# A nanobody against a bdelloid DUF4773 protein

The target was a DUF4773 domain-containing protein from Bdelloidea.

Target sequence: MFYPFLFLIALNIATISSYETKPNWSGTFNVTPLCNRDVCCCLSGEVNVKEIAYFFMTLSGKLVGQCNGLSTFFLPAIKPSTFSTKLPIVGVMNLSEDSTLVTVESPLGTHCNGRAVRKS

Starting nanobody, numbered sequentially along the chain: QVQLQESGGGLVQAGGSLRLSCAASGSSYSILLMGWYRQAPGKEREFVATITDGGYTQYADSVKGRFTISRDNAKNTVYLQMNSLKPEDTAVYYCAVLAQSLGNPDDLRGYWGQGTQVTVSS

Here is the predicted structure of the unmutated complex.
């Protein structure tokens, strides 16, 4: 994906913080409506991403929908050095260049995709 | 506390194979994730492969199809089978472990091995 607007204006460097060169995966994200809970297991509420010892992270939060009776999740993972990572079972997680938006491309189809926005 | 014992590094010709091992020992912890990172001279440490306690694996694109990570949960030992080695694979390889305290599930800690040198000659 091209981000041509990333280098458009660089005159006042202190006022432009819409572009980050490094991903920031850690923090709390609010899940926004996207995932169809009637047929999918969906994230709900807040998702917490905690960095552990520089190279690891944990993801935790609530689940709704077709989750086989589970209402929460806890997933240890490698903290990515890039803006995209593939996690088994979960799918492809993408972080926006300003690290404010996470999307999940579900292996089960677009109706199970996820989206969350960084809590300010 | 978790202690790591690495082995299996060495010198090998391009196209050859090596197998790295890392045994995690310690009481009162569950090992959630084990894996390998590497660092070549003058470069940043990079991810190689990881495996969860449930057996799910991830690989860096540069090693996919050549390296295989596996784990013996009974021994808390992770292995990295490295085939079709290239000079670009020359690096210090570090075992990495994410552990969770059995007495306090919120107590999560990362541990690193001392590193083992892998040198692939052309």
């Amino acid at each position: 994906m091209f981000y041509p607007f990333l280098f458009l204006i660089a005159l006042n460097i202190a006022t432009i913080s819409s572009y980050e060169t490094k991903p920031n995966w850690s923090g709390t994200f609010n899940v926004t409506p996207l995932c169809n809970r009637d047929v999918c297991c969906c994230l709900s509420g807040e998702v917490n991403v905690k960095e552990i010892a520089y190279f690891f992270m944990t993801l935790s939060g609530k689940l709704v929908g077709q989750c086989n009776g589970l209402s929460t999740f806890f997933l240890p993972a490698i903290k990515p050095s890039t803006f995209s990572t593939k996690l088994p079972i979960v799918g492809v997680m993408n972080l926006s260049e300003d690290s404010t938006l996470v999307t999940v491309e579900s292996p089960l189809g677009t109706h199970c995709n996820g989206r969350a926005v960084r809590k300010s | 506390q978790v202690q790591l014992q690495e082995s299996g590094g060495g010198l090998v010709q391009a196209g050859g194979s090596l197998r790295l091992s890392c045994a995690a020992s310690g009481s009162s912890y569950s090992i959630l994730l084990m894996g390998w990172y590497r660092q070549a001279p003058g470069k940043e440490r990079e991810f190689v492969a990881t495996i969860t306690d449930g057996g799910y694996t991830q690989y860096a694109d540069s090693v996919k199809g050549r390296f295989t990570i596996s784990r013996d949960n009974a021994k808390n030992t992770v292995y990295l089978q490295m085939n079709s080695l290239k000079p670009e694979d020359t690096a210090v390889y570090y075992c990495a472990v994410l552990a969770q305290s059995l007495g306090n599930p919120d107590d999560l800690r990362g541990y690193w091995g001392q590193g083992t040198q892998v040198t692939v000659s052309s």

All structures and binding changes described here were predicted by computation, and none was observed in an experiment.

Round 1. Leu108 to Asp, in the binder's CDR3, made predicted affinity fall. The leucine had rested against the target's Ile52, Thr58 and Phe74, and without it the complex could not be modelled with confidence. In this sequence, trading those nonpolar contacts for a charge may have left the loop too little support. The starting design was retained.

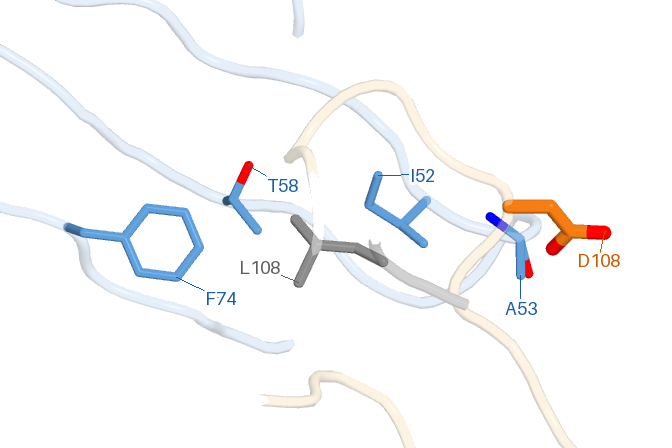
Leu108 to Asp, overlaid on the earlier pose, with the old side chain gray, the new one orange and the target's Ile52, Ala53, Thr58 and Phe74 blue. Here and below, any dashes link polar atoms that lie close in one sampled model; the description keeps to bonds found in a majority of the models.

Round 2. Ala96 to Ile and Gln100 to Arg were made together in CDR3, and computed binding went up. Alanine had met only the target's Phe56, whereas isoleucine reached Phe55 too. Arginine settled against the target's Phe74, which glutamine had only grazed. Larger side chains probably covered these aromatic rings better, although the two contributions could not be separated. The gain came despite lost hydrogen bonds from the binder's Tyr37 and Gln58 to the target backbone at Phe55 and Lys86, respectively. Both changes were carried forward.

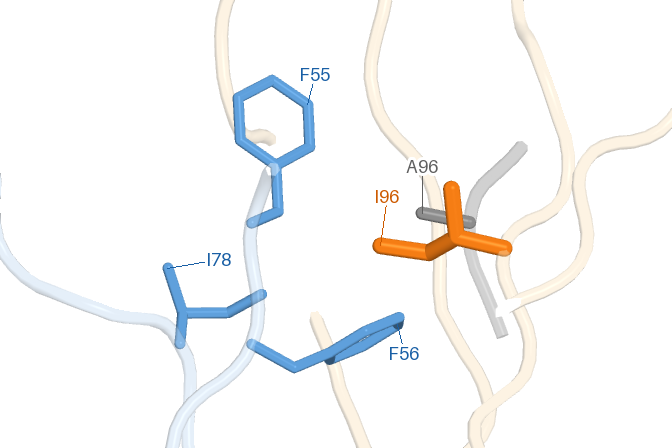
Ala96 to Ile, with the target's Phe55, Phe56 and Ile78.

Round 3. With Val97 to Leu and Gly110 to Asp, both in CDR3, predicted affinity held about level. Leucine, like valine, only brushed the target's Phe56. Aspartate lay against the target's Ala53 and Phe56, which glycine had scarcely reached, but the cost of bringing a charge to nonpolar groups may have offset the closer fit. Neither change was kept.

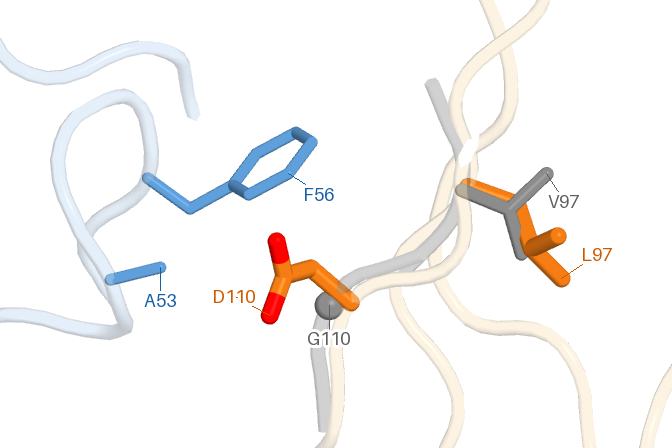
Gly110 to Asp and Val97 to Leu, with the target's Ala53 and Phe56.

Round 4. Leu98 to Ile, in CDR3, sent computed binding sharply down. Leucine had fitted against the target's Ile52 and Phe56, and the variant had no reliable placement. The two residues are equally large and similarly hydrophobic, so the likely problem was shape: isoleucine branches next to the backbone, where it may have crowded the loop. Leucine stayed.

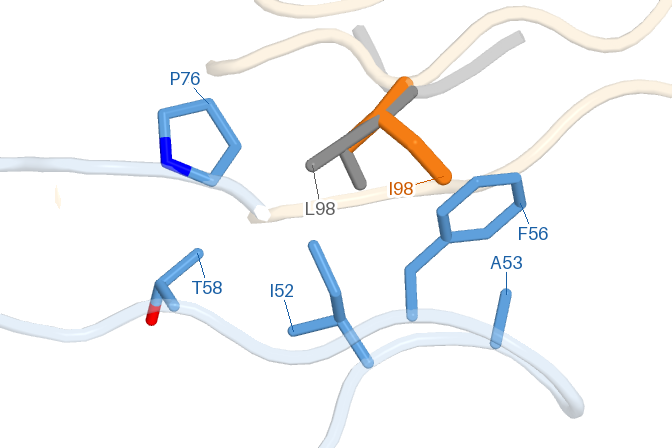
Leu98 to Ile, with the target's Ile52, Ala53, Phe56, Thr58 and Pro76.

Round 5. Val97 to Ile, in CDR3, left predicted affinity essentially unchanged. Both side chains made only glancing contact with the target's Phe56, so the extra carbon apparently found nothing to cover. The binder's framework Trp112 lost its contact with the target's Phe55 at no evident cost. The change was dropped.

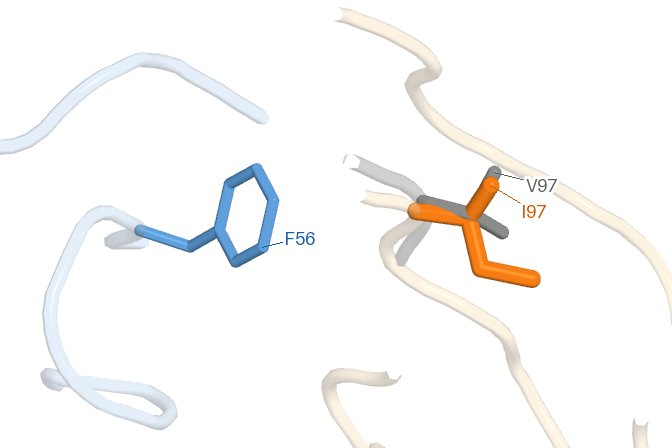
Val97 to Ile, with the target's Phe56.

Round 6. After Val97 to Thr, computed binding again stayed about the same. Threonine has valine's shape with a hydroxyl in place of a methyl, and it kept the same marginal contact with the target's Phe56. This position seemed too peripheral for modest differences in size or polarity to matter. Valine was retained.

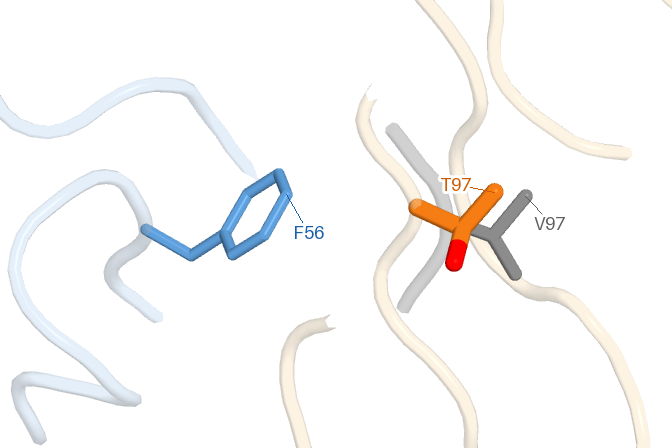
Val97 to Thr, with the target's Phe56.

Round 7. Leu98 to Ala, in CDR3, made little difference to predicted affinity. Alanine kept contact with the target's Phe56 but no longer reached Ile52. Elsewhere in the binder, Leu32 took up contact with that phenylalanine as Ile96 lost it, and Gln58 regained its hydrogen bond to the backbone of the target's Lys86. These adjustments may have compensated, suggesting that a gap here was easier to accommodate than a misshapen side chain. The best design so far still stood.

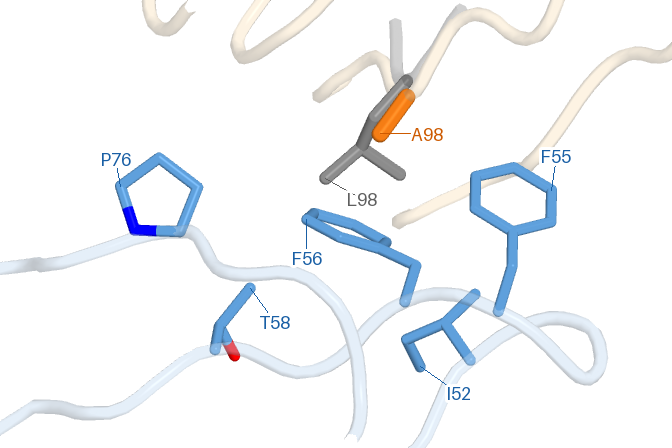
Leu98 to Ala, with the target's Ile52, Phe55, Phe56, Thr58 and Pro76.

Round 8. Thr57 to Pro in CDR2 was paired with Gly110 to Met in CDR3, and predicted affinity fell steeply. Threonine had lain at the fringe of the target's Pro88, and glycine just within reach of its Ala53 and Phe56. No dependable structure emerged for the variant. Proline may have distorted the backbone, or methionine may have been too long for the space, but neither could be singled out. Both were discarded.

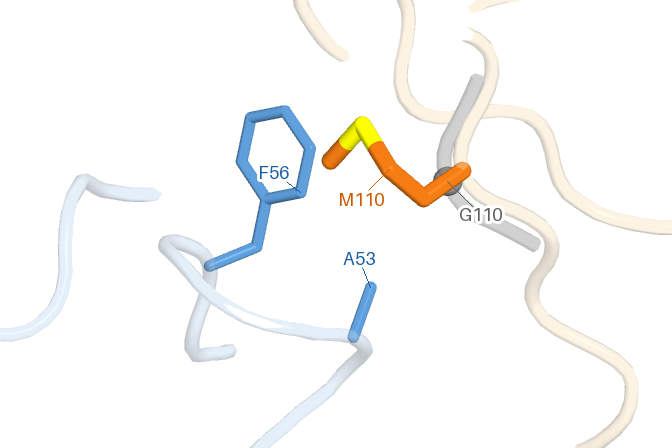
Gly110 to Met, superimposed on the earlier pose, with the target's Ala53 and Phe56.

Round 9. Leu108 to Asp was tried again, now in a CDR3 carrying Ile96 and Arg100, and computed binding went up. In this background leucine's only firm contact was the target's Ile52, which aspartate preserved. The contacts did not explain the gain. One possibility is that the loop now depended less on leucine and that nearby Arg100 made a negative charge more welcome. The variant became the best design so far.

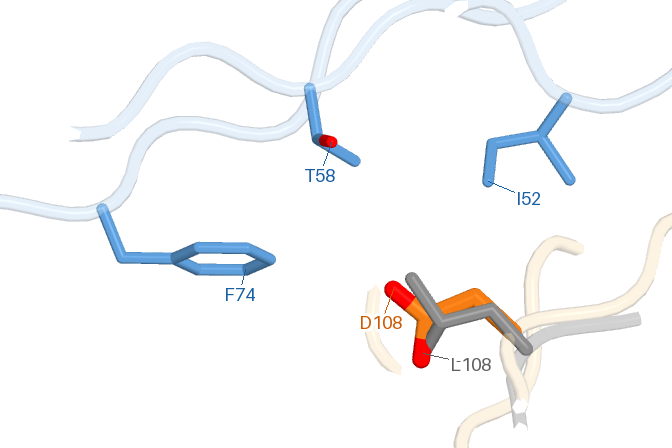
Leu108 to Asp, with the target's Ile52, Thr58 and Phe74.

Round 10. Predicted affinity rose with Thr52 to Trp, in CDR2. Threonine had hardly reached the target's Pro76. Tryptophan hydrogen-bonded to that residue's backbone and lay against the target's Ala77 and Pro88, while the binder's Ile96 renewed its contact with the target's Phe55. An indole offers both a broad nonpolar face and a hydrogen-bond donor, which probably suited a strand presenting small side chains and an available carbonyl. The change was kept.

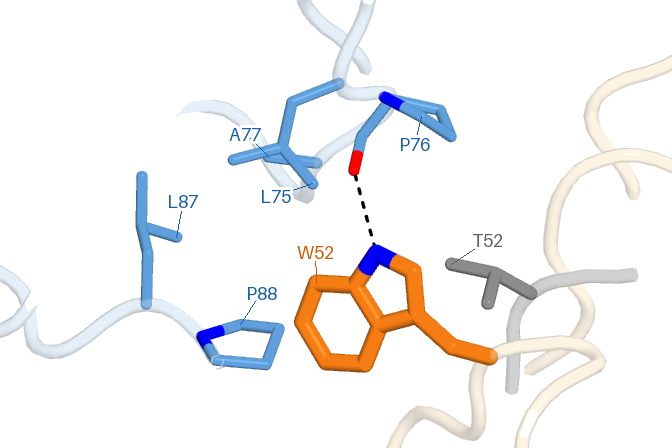
Thr52 to Trp, with the target's Leu75, Pro76, Ala77, Leu87 and Pro88.

Round 11. Gly54 to Phe, also in CDR2, raised predicted affinity further. Glycine had made no lasting contact, whereas the new ring rested on Pro88, in a loop of the target. The binder's Trp52 also closed onto the target's Pro76, and its Tyr56 onto the target's Leu87. Aromatic faces pair well with proline rings, and this cluster plausibly enclosed the site more completely. Phe54 joined the best design so far.

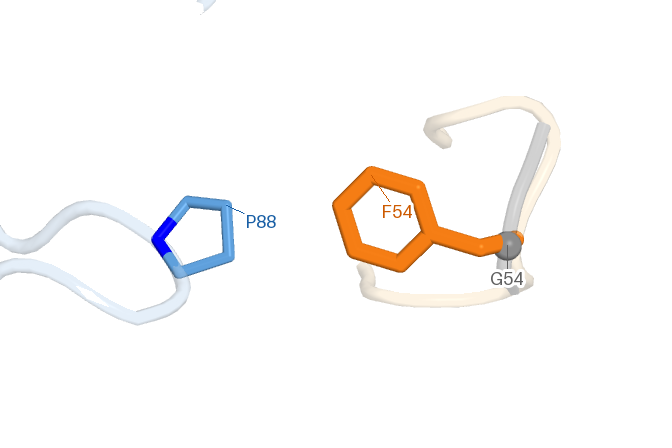
Gly54 to Phe, with the target's Pro88.

Round 12. When Thr50 to Trp in CDR2 was combined with Asp108 to Asn in CDR3, computed binding went down heavily. Threonine had sat against the target's Ile78, while aspartate by now only skimmed the target's Ile52, Thr58 and Phe74. The variant's position on the target was uncertain. Tryptophan may have overfilled an occupied space, though removal of the charge could also have mattered. Neither change was adopted.

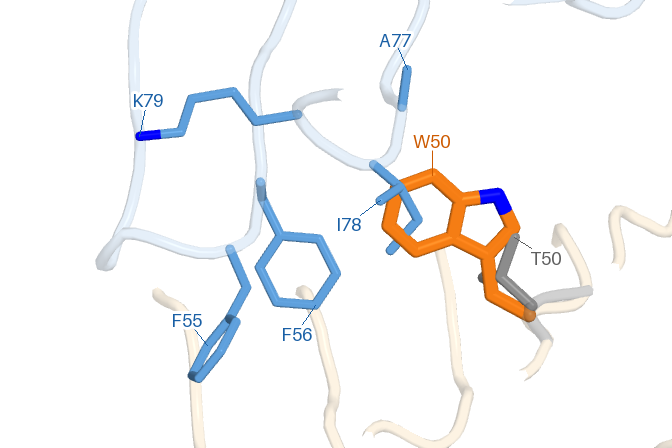
Thr50 to Trp, laid over the earlier pose, with the target's Phe55, Phe56, Ala77, Ile78 and Lys79.

Round 13. Tyr56 to Leu, in CDR2, brought a large fall in predicted affinity. Tyrosine had covered the target's Leu87 and Pro88, and the leucine variant could not be placed reliably. Hydrophobicity alone was apparently insufficient. A branched side chain lacking a polar tip may have fitted this spot poorly, and tyrosine was retained.

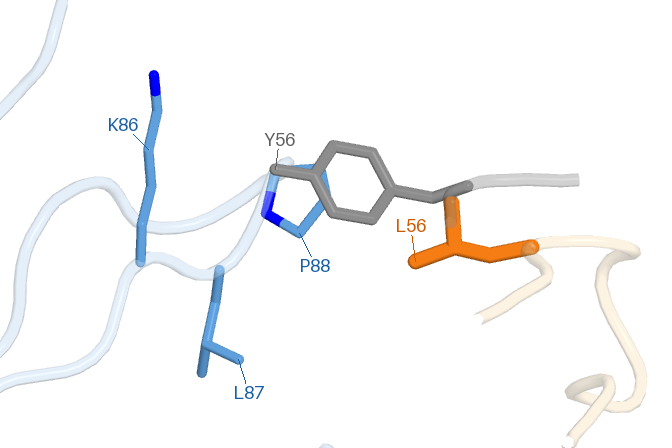
Tyr56 to Leu, with the target's Lys86, Leu87 and Pro88.

Round 14. Leu98 to Lys, in CDR3, drove computed binding far down. Leucine had been nestled among the target's Ile52, Phe56 and Pro76, and no convincing arrangement was found with lysine. A long, charged side chain would probably have to shed water here with no acidic partner in return, a penalty that alanine had not faced. The change was set aside.

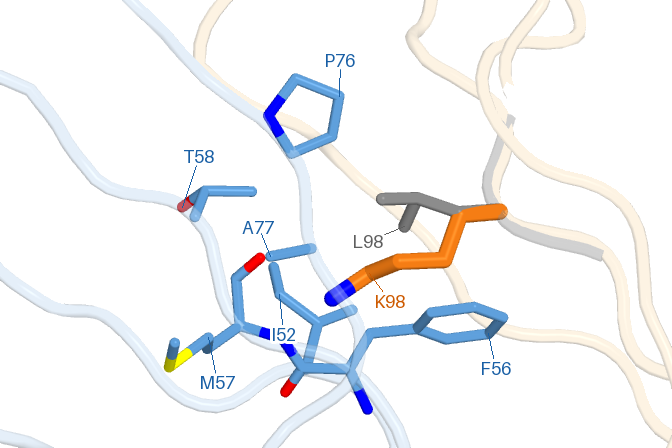
Leu98 to Lys, overlaid on the earlier pose, with the target's Ile52, Phe56, Met57, Thr58, Pro76 and Ala77.

Round 15. Asp106 to Ser, in CDR3, left computed binding about where it was. Either residue made only faint contact with the target's Lys50. Although aspartate and lysine carry opposite charges, they were probably too loosely associated for the attraction to count. Aspartate stayed.

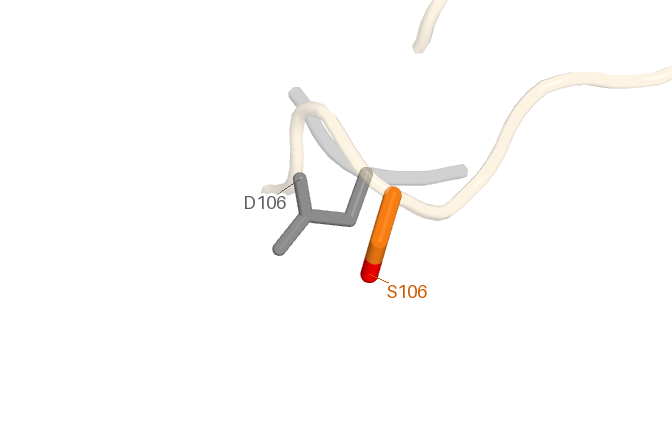
Asp106 to Ser, with no target residue near enough to be drawn.

Round 16. Predicted affinity scarcely moved with Tyr56 to Glu, in CDR2. Glutamate kept tyrosine's contact with the target's Pro88 but lost the one with Leu87, so an aromatic ring was not essential. Its methylene groups may have served against the proline while its polar end stayed in water, though the contacts did not establish why it fared so much better than leucine. It was not carried forward.

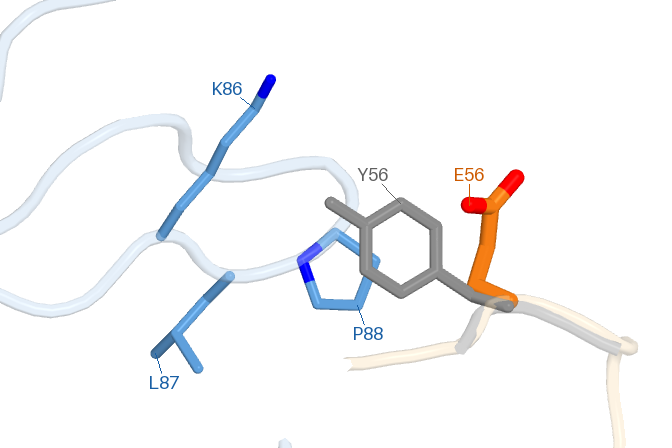
Tyr56 to Glu, with the target's Lys86, Leu87 and Pro88.

Round 17. Gln58 to Glu in CDR2, together with Arg100 to Gln in CDR3, made predicted affinity fall sharply. Gln58 had hydrogen-bonded to the target's Thr85 and the backbone of its Lys86, and Arg100 had lain against the target's Phe74. The modelled complex became unreliable. Glutamate cannot donate hydrogen bonds as an amide does, and glutamine lacks arginine's reach and charge, so either change or both could have been responsible. Both were discarded.

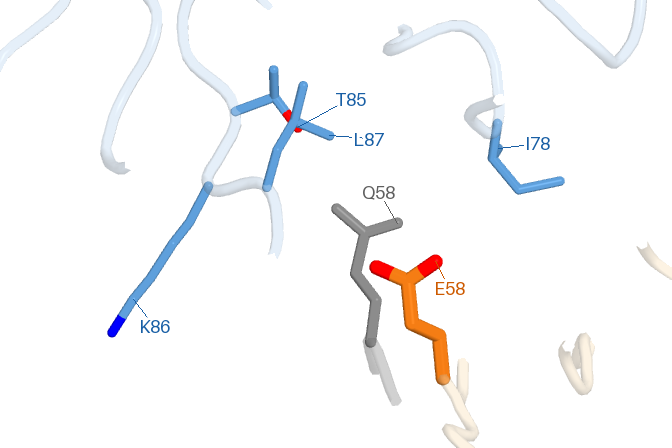
Gln58 to Glu, with the target's Ile78, Thr85, Lys86 and Leu87.

The best design overall was the one from round 11, carrying Thr52 to Trp, Gly54 to Phe, Ala96 to Ile, Gln100 to Arg and Leu108 to Asp. Its predicted affinity was far above that of the start, and its interface was modelled with confidence.

Final sequence: QVQLQESGGGLVQAGGSLRLSCAASGSSYSILLMGWYRQAPGKEREFVATIWDFGYTQYADSVKGRFTISRDNAKNTVYLQMNSLKPEDTAVYYCIVLARSLGNPDDDRGYWGQGTQVTVSS

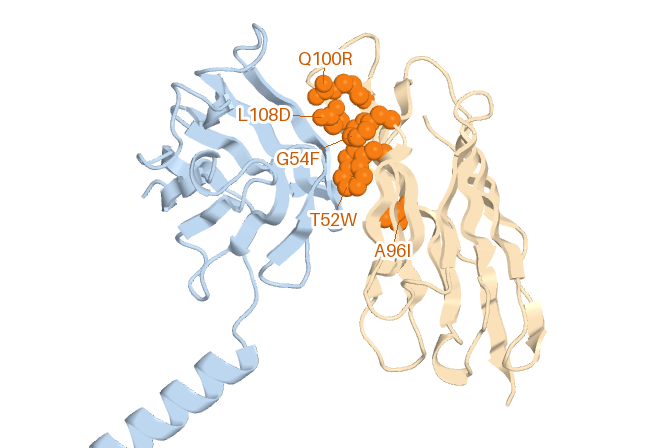
The whole final complex, with the target pale blue, the binder pale orange and the side chains that differ from the start as orange spheres.

The predictions favored broad, well-fitted coverage of a largely nonpolar target surface. In CDR2, they favored binder Trp52 for its packing and its hydrogen bond to the target's Pro76 backbone, Phe54 on the target's Pro88, and tyrosine or glutamate at position 56. Binder Gln58 supplied an amide for the target's Thr85 and Lys86 backbone.

In CDR3, the favored pair was Ile96, against the target's Phe55 and Phe56, and Arg100, against its Phe74. Leucine suited binder position 98, where alanine was also tolerated. Asp108 helped only once Ile96 and Arg100 were present, and positions 97 and 106 were indifferent to the changes tried. The binder's Leu32, Leu33, Tyr37, Phe47 and Trp112 completed the nonpolar face but were never varied.

The predictions argued against isoleucine or lysine at binder position 98 and leucine at 56. They also disfavored Pro57 with Met110, Trp50 with Asn108, and Glu58 with Gln100, each tested only as a pair.